# A helical minibinder against a ribbon-helix-helix protein

The target was a ribbon-helix-helix domain-containing protein from Pseudomonadota. Its binding site lay mainly along β-strands, where serines, threonines and exposed backbone sat among positively charged arginines.

Target sequence: MCKLFTDADPALWASHTRSVRLEGVSTSVRLEGFFWGVLEEIGHRDGLGLSQLLSRLSREWVEAGRDPDNFASFLRVCCGRFHALQLAGEVPTQPQESLADLDAEGILARERQRHAASAGGHAEAASCSATR

Starting binder, 94 residues: MSRREGIREYLREFFKELFIQRRRARREEGGRPYTAEDFIDDLTIDFVKLYNKLYREASEEEREFLDEAHDVFDELREGDFLPELRELAAAEDQ

Folding the sequences together gives this model.
Amino acid sequence: MCKLFTDADPALWASHTRSVRLEGVSTSVRLEGFFWGVLEEIGHRDGLGLSQLLSRLSREWVEAGRDPDNFASFLRVCCGRFHALQLAGEVPTQPQESLADLDAEGILARERQRHAASAGGHAEAASCSATR
Amino acid sequence: MSRREGIREYLREFFKELFIQRRRARREEGGRPYTAEDFIDDLTIDFVKLYNKLYREASEEEREFLDEAHDVFDELREGDFLPELRELAAAEDQ
């Protein structure tokens, strides 16, 4: 290993805490700097500051009936999904391209299909076919 | 100077004093240096707890004040307060 991972900028995993307010409820969120950077990019693509993005995501999380104690985990997963969807060709890679016009339903359906095929833990991974 | 600006300035000076007091206490205990980042994290957690506790029982008028206070707190965090605390810590160490 050429130290690609261990010699990365320490700021990437320095943790920071931010408040998120939604309709009279406030919560603190602690994430590593890497994730704050990704969230800032996601917000910027739609003209949102980080606070605005966090409030919107928090509202959607609560409205979906999700556990507030898992919000930080949700944010980290959103960051990972952002990059995974870029690799899948579903989300544009150029930083100035908006996310607002994406076909969310289609993207989510295809993602669920990929996850079902991947997460079916008992599925045999021995299919090393050279046909692809 | 507006009332909101007056509140922001007061809180800024109060938090700077609190930061220095906590640094001195930590140094006297022989622990690791208490950084500006540590303080901001602690302050954010405490503020969130206090805000939620007060907001739950607050009147409409009190909630308007608490919302303004939260806005002021967020503005402090997003501005130059962290760099200022770092400078303050550096000056104290000399």

All structures and binding effects described here were computed, not measured.

The binder met the site with its second and third helices. Each trial added mutations to the current lead, the best design up to that point. Below, target residues are labelled as such, and all others belong to the binder.

## Helices 2 and 3 across the target's strands

In trial 1, the Asp67Pro, Asp71Glu and Glu78Met variant was predicted to perform worse than the current lead. Asp67 and Asp71, a turn apart on helix 3, had both formed salt bridges with target Arg21, while Glu78, in a loop, only grazed target Arg18 and Ser51. The variant could not be placed reliably, so its contacts were unknown. Proline removed a charge and may have strained the helix, while the longer glutamate may have misplaced the remaining carboxylate.

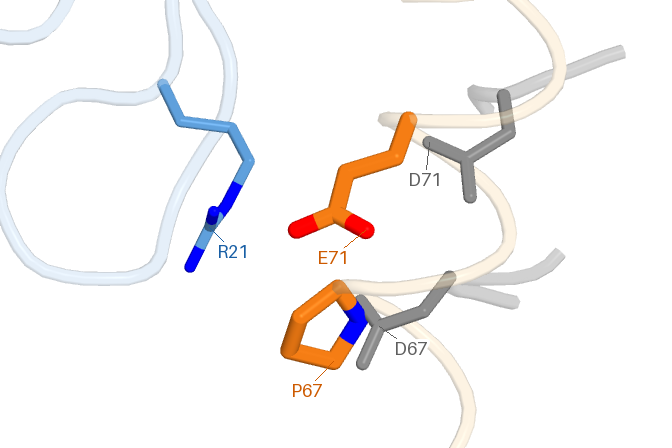
Asp67Pro and Asp71Glu beside target Arg21, with old side chains gray, new ones orange and target residues blue. Each close-up shows one of several predicted models, with close polar atoms joined by dashes; a bond that most other predictions lack is treated as absent in the text.

Taking on Val48Glu and Asp71Ser in trial 2 brought a predicted loss of binding. Val48, on helix 2, had rested against target Ser26, Thr27 and Ser28. No dependable complex emerged, but burying a charge there while removing an acidic partner of target Arg21 could have been costly.

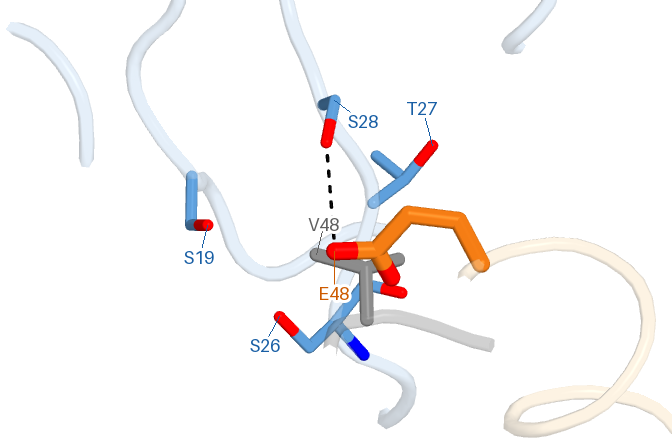
Val48Glu with target Ser19, Ser26, Thr27 and Ser28.

For Ile40Ala, Asp74Asn and Arg77Leu in trial 3, the computed verdict was destabilizing for binding. On helix 3, Asp74 had hydrogen-bonded to target Ser19, and Arg77 to the backbone of target Thr17. Ile40 had no lasting contact. The new arrangement was uncertain, though neutral asparagine may have been a poorer hydrogen-bond acceptor than aspartate.

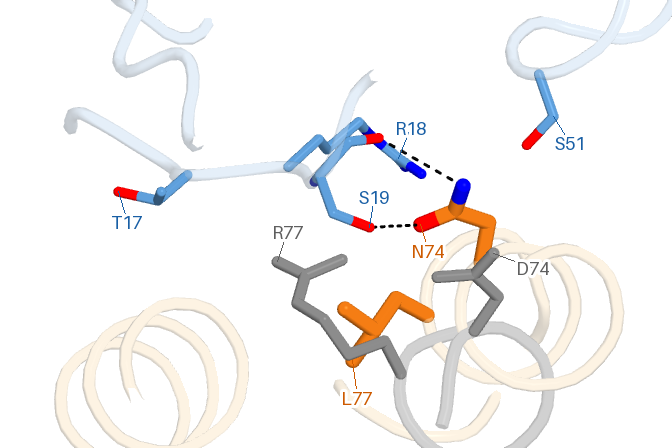
Asp74Asn and Arg77Leu near target Thr17, Arg18, Ser19 and Ser51.

Trial 4 gave reason to expect that Glu29Gly, Val48Phe and Asp67Glu made binding weaker. Glu29, on helix 1, had not engaged the target, so the other changes were likelier causes. Phenylalanine may have overfilled valine's space against the strands, and glutamate may have shifted the salt bridge to target Arg21, but no trustworthy structure confirmed either idea.

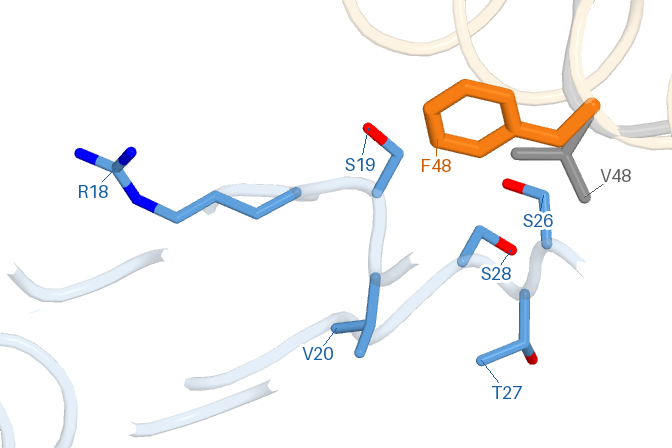
Val48Phe, overlaid on the earlier design's pose, near target Ser19, Ser26, Thr27 and Ser28.

What Asp41Trp and Tyr55Gln did in trial 5 was reduce predicted binding. On helix 2, Asp41 had hydrogen-bonded to the backbone of target Thr17 and paired with target Arg30, while Tyr55 lay against target Gly24. The new contacts were unresolved, but tryptophan was plausibly too bulky for this polar spot.

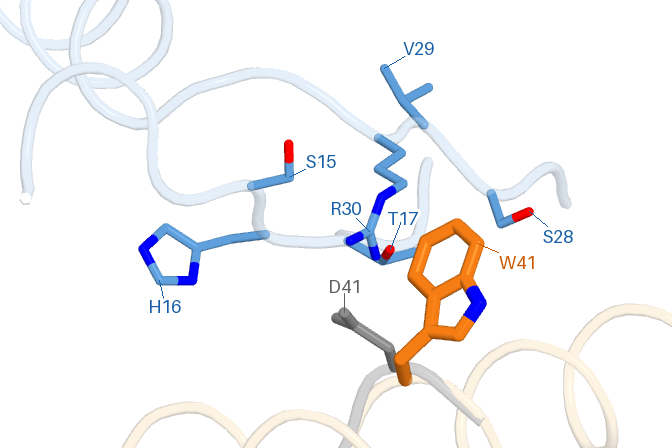
Asp41Trp, overlaid on the earlier design's pose, near target His16, Thr17 and Arg30.

In trial 6, Asp71Gly and Phe73Leu weakened modelled binding and left the binder's placement unclear. Glycine removed a charge facing target Arg21, and it also tends to loosen helices. Phe73 had made no consistent target contact, so any effect there was probably indirect.

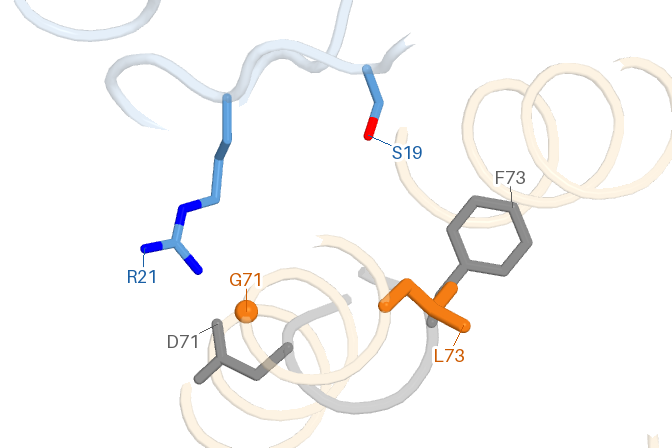
Asp71Gly and Phe73Leu with target Ser19 and Arg21.

## The binding face of helix 2

The Asp41Asn, Tyr51Ser and Asn52Asp variant of trial 7 was predicted to fare worse than the current lead, still the starting design. Tyr51 had spanned target Arg21, Gly24 and Ser26, and Asn52 had hydrogen-bonded to the backbone of target Ser26. Without a credible complex, only chemistry offered clues: serine cannot cover a ring's surface, and aspartate lacks asparagine's hydrogen-bond donor.

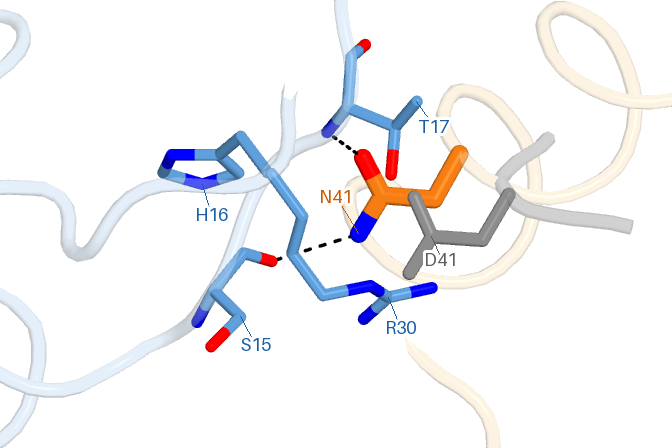
Asp41Asn beside target Ser15, His16, Thr17 and Arg30.

When the binder took on Thr44Ser and Asp71Gln in trial 8, the computed result was a loss of binding. Thr44 had nestled against target Thr17, Arg18 and Ser19. Losing its methyl group may have loosened that fit, and glutamine could not form a salt bridge with target Arg21. The variant's geometry remained uncertain.

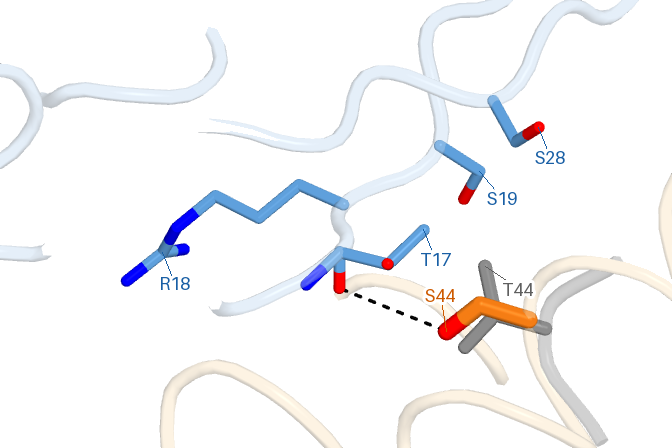
Thr44Ser with target Thr17, Arg18, Ser19 and Ser28.

Trial 9 combined Asp41Arg and Tyr51Leu, and the predicted verdict was a less stable complex. No reliable binding mode appeared. Arginine could have repelled target Arg30, which aspartate had attracted, while leucine lacked the flat ring that had lain against target Arg21.

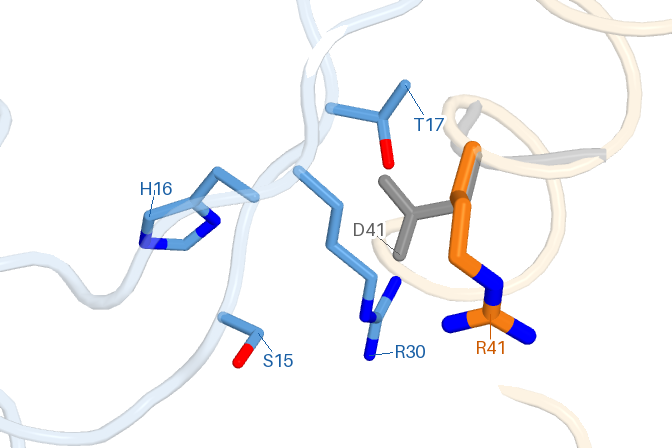
Asp41Arg, overlaid on the earlier design's pose, near target Thr17 and Arg30.

In trial 10, Asp41Glu, Tyr51Val and Asp71Glu were expected to make binding weaker. Both acids kept their charge, so their extra length or the missing tyrosine ring may have been responsible. The new contacts were too uncertain to decide.

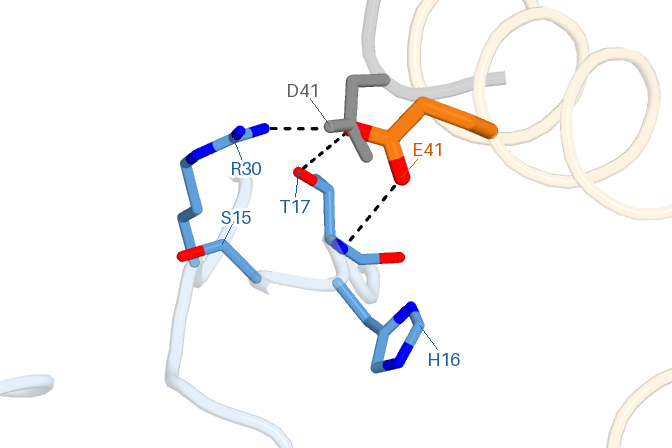
Asp41Glu beside target Ser15, His16, Thr17 and Arg30.

What Asp41Ser and Tyr55Arg did in trial 11 was leave predicted binding about as it was. Ser41 gave up the salt bridge but hydrogen-bonded to target Thr17 and Arg30, suggesting that a small polar residue could serve here. Arg55 touched target Gly24, as tyrosine had. Tyr51 lost its own contact with that glycine, while Asp67 gained packing against target Arg21.

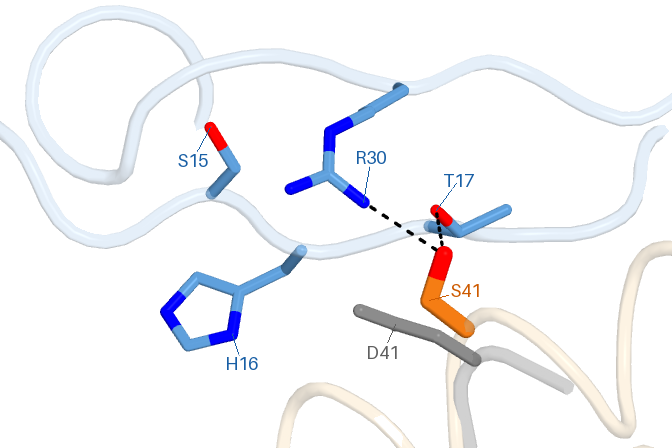
Asp41Ser with target Ser15, His16, Thr17 and Arg30.

Glu29Ala, Asp41Ser and Tyr55Arg had essentially no effect on computed binding in trial 12. Position 29 still made no stable contact, and Arg55 again met target Gly24. Ser41 now bonded only to target Thr17, so the link to target Arg30 seemed dispensable in this setting. Neither Asp41Ser variant was carried forward.

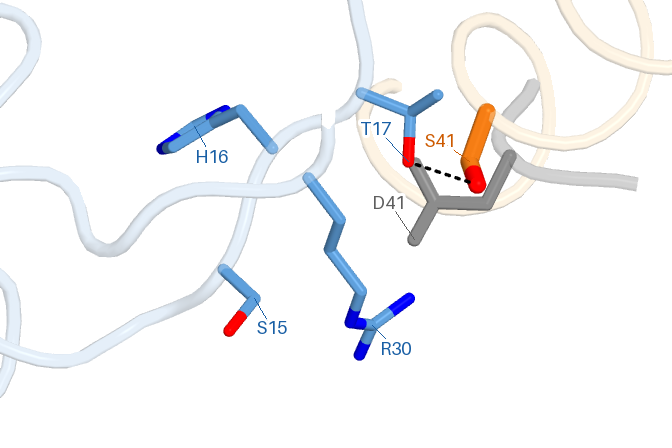
Asp41Ser near target Thr17 and Arg30.

## The end of helix 3 and the adjoining loop

In trial 13, the Tyr51Ser and Glu78Tyr form was predicted to perform worse than the current lead. It found no convincing position on the target. Serine again stripped the ring from position 51, probably costing packing, and tyrosine at 78 offered no negative charge to target Arg18.

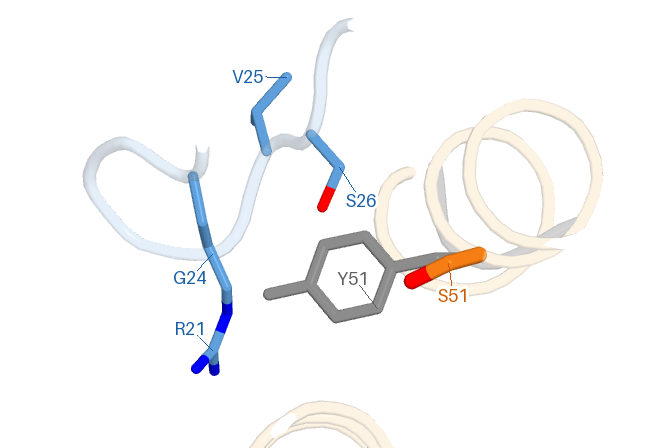
Tyr51Ser with target Arg21, Gly24, Val25 and Ser26.

Giving the binder Tyr51Met, Asp74Pro and Arg77Lys in trial 14 resulted in a modelled loss of binding. The new contacts could not be established. Proline removed the side chain that had bonded to target Ser19 and may have distorted helix 3, while flexible methionine may have replaced tyrosine poorly.

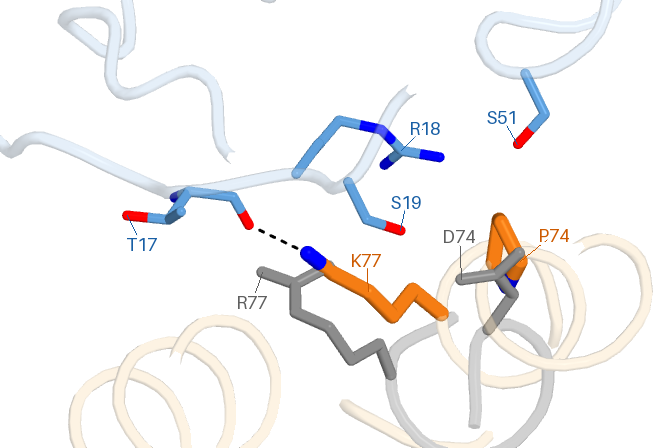
Arg77Lys and Asp74Pro near target Thr17, Arg18, Ser19 and Ser51.

For Tyr55Arg, Glu57Gly and Glu78Asp in trial 15, the predicted verdict was strongly stabilizing for binding. Where Glu78 had only brushed the surface, Asp78 formed a salt bridge with target Arg18 and both packed against and hydrogen-bonded to target Ser51. The shorter side chain apparently held the same charge in a better place. Arg55 kept the contact with target Gly24, and position 57 had no steady partner before or after.

Elsewhere, new packing joined Glu37 to target His16, Tyr51 to target Val25, and Asp67 to target Arg21, although Asp67's backbone lost its hydrogen bond to that arginine. The contacts pointed toward Asp78, but no variant isolated it. All three mutations passed into the new current lead.

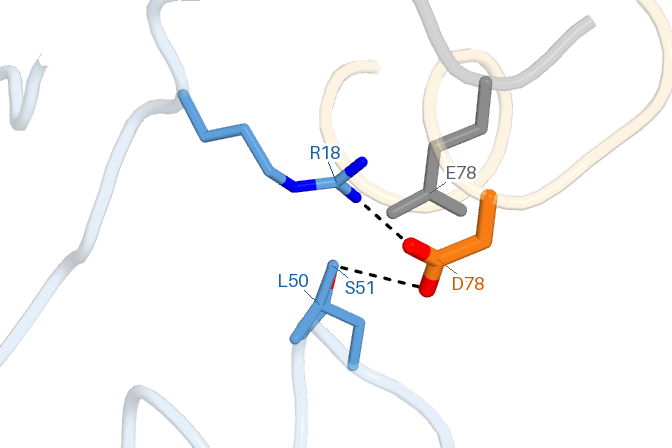
Glu78Asp with target Arg18, Leu50 and Ser51.

Trial 16 gave reason to expect that Arg77Met and Pro83Asp made binding much stronger than the current lead's. Arg77 had bonded to the backbone of target Thr17, but had also pressed its positive charge close to target Arg18. Met77 gave up that bond, kept the packing against target Arg18 and hydrogen-bonded to it through its own backbone. Relief of repulsion was a plausible explanation, although uncharged leucine had not rescued trial 3, where other mutations may have masked a benefit.

Ile40 gained contact with target His16 and His70 with target Ser19, and Asp74's backbone bonded to target Arg18. Tyr51 let go of target Gly24 and Val25. Position 83, on helix 4, made no persistent contact in either form, but could have contributed indirectly. Both mutations were kept.

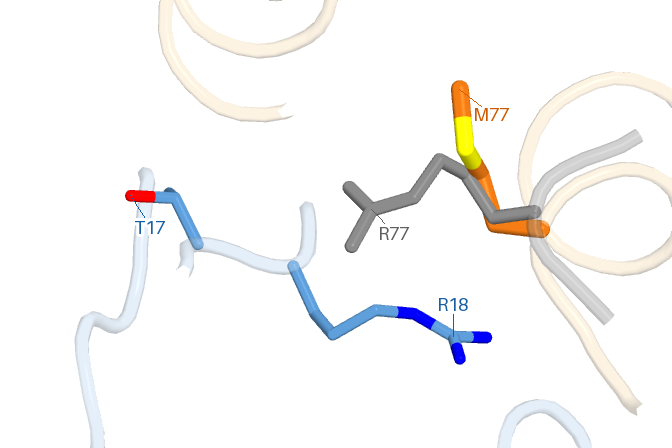
Arg77Met beside target Thr17 and Arg18.

## The whole interface

The best design overall came from trial 16 and carried Tyr55Arg, Glu57Gly, Arg77Met, Glu78Asp and Pro83Asp. Its interface was modelled with confidence, and its predicted binding was far better than the starting design's.

Final sequence: MSRREGIREYLREFFKELFIQRRRARREEGGRPYTAEDFIDDLTIDFVKLYNKLRRGASEEEREFLDEAHDVFDELMDGDFLDELRELAAAEDQ

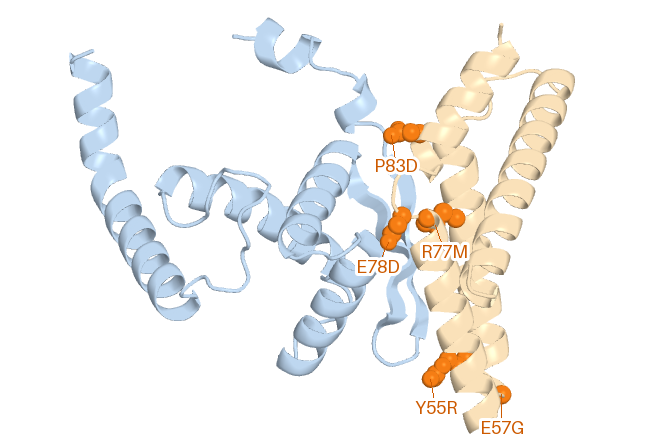
The final complex, with the target pale blue, the binder pale orange and side chains that differ from the start as orange spheres.

The predictions favored a binder that complemented the target's arginines. Near target Arg18, that meant uncharged Met77 and a short acid, Asp78. Target Arg21 was met by Asp67 and Asp71, with the rings of Tyr51 and His70 against it. Along the strands, compact Thr44 and Val48 supplied packing, while polar Asn52 and Asp74 supplied hydrogen bonds. Position 41 accepted aspartate or, alongside Arg55, serine, and position 55 accepted tyrosine or arginine.

The predictions disfavored variants that replaced Tyr51 or Asp71, enlarged residue 41 or 48, or put proline in helix 3, and they suggested keeping positive charge away from target Arg18. Because every trial combined mutations, these preferences for individual positions remained inferences.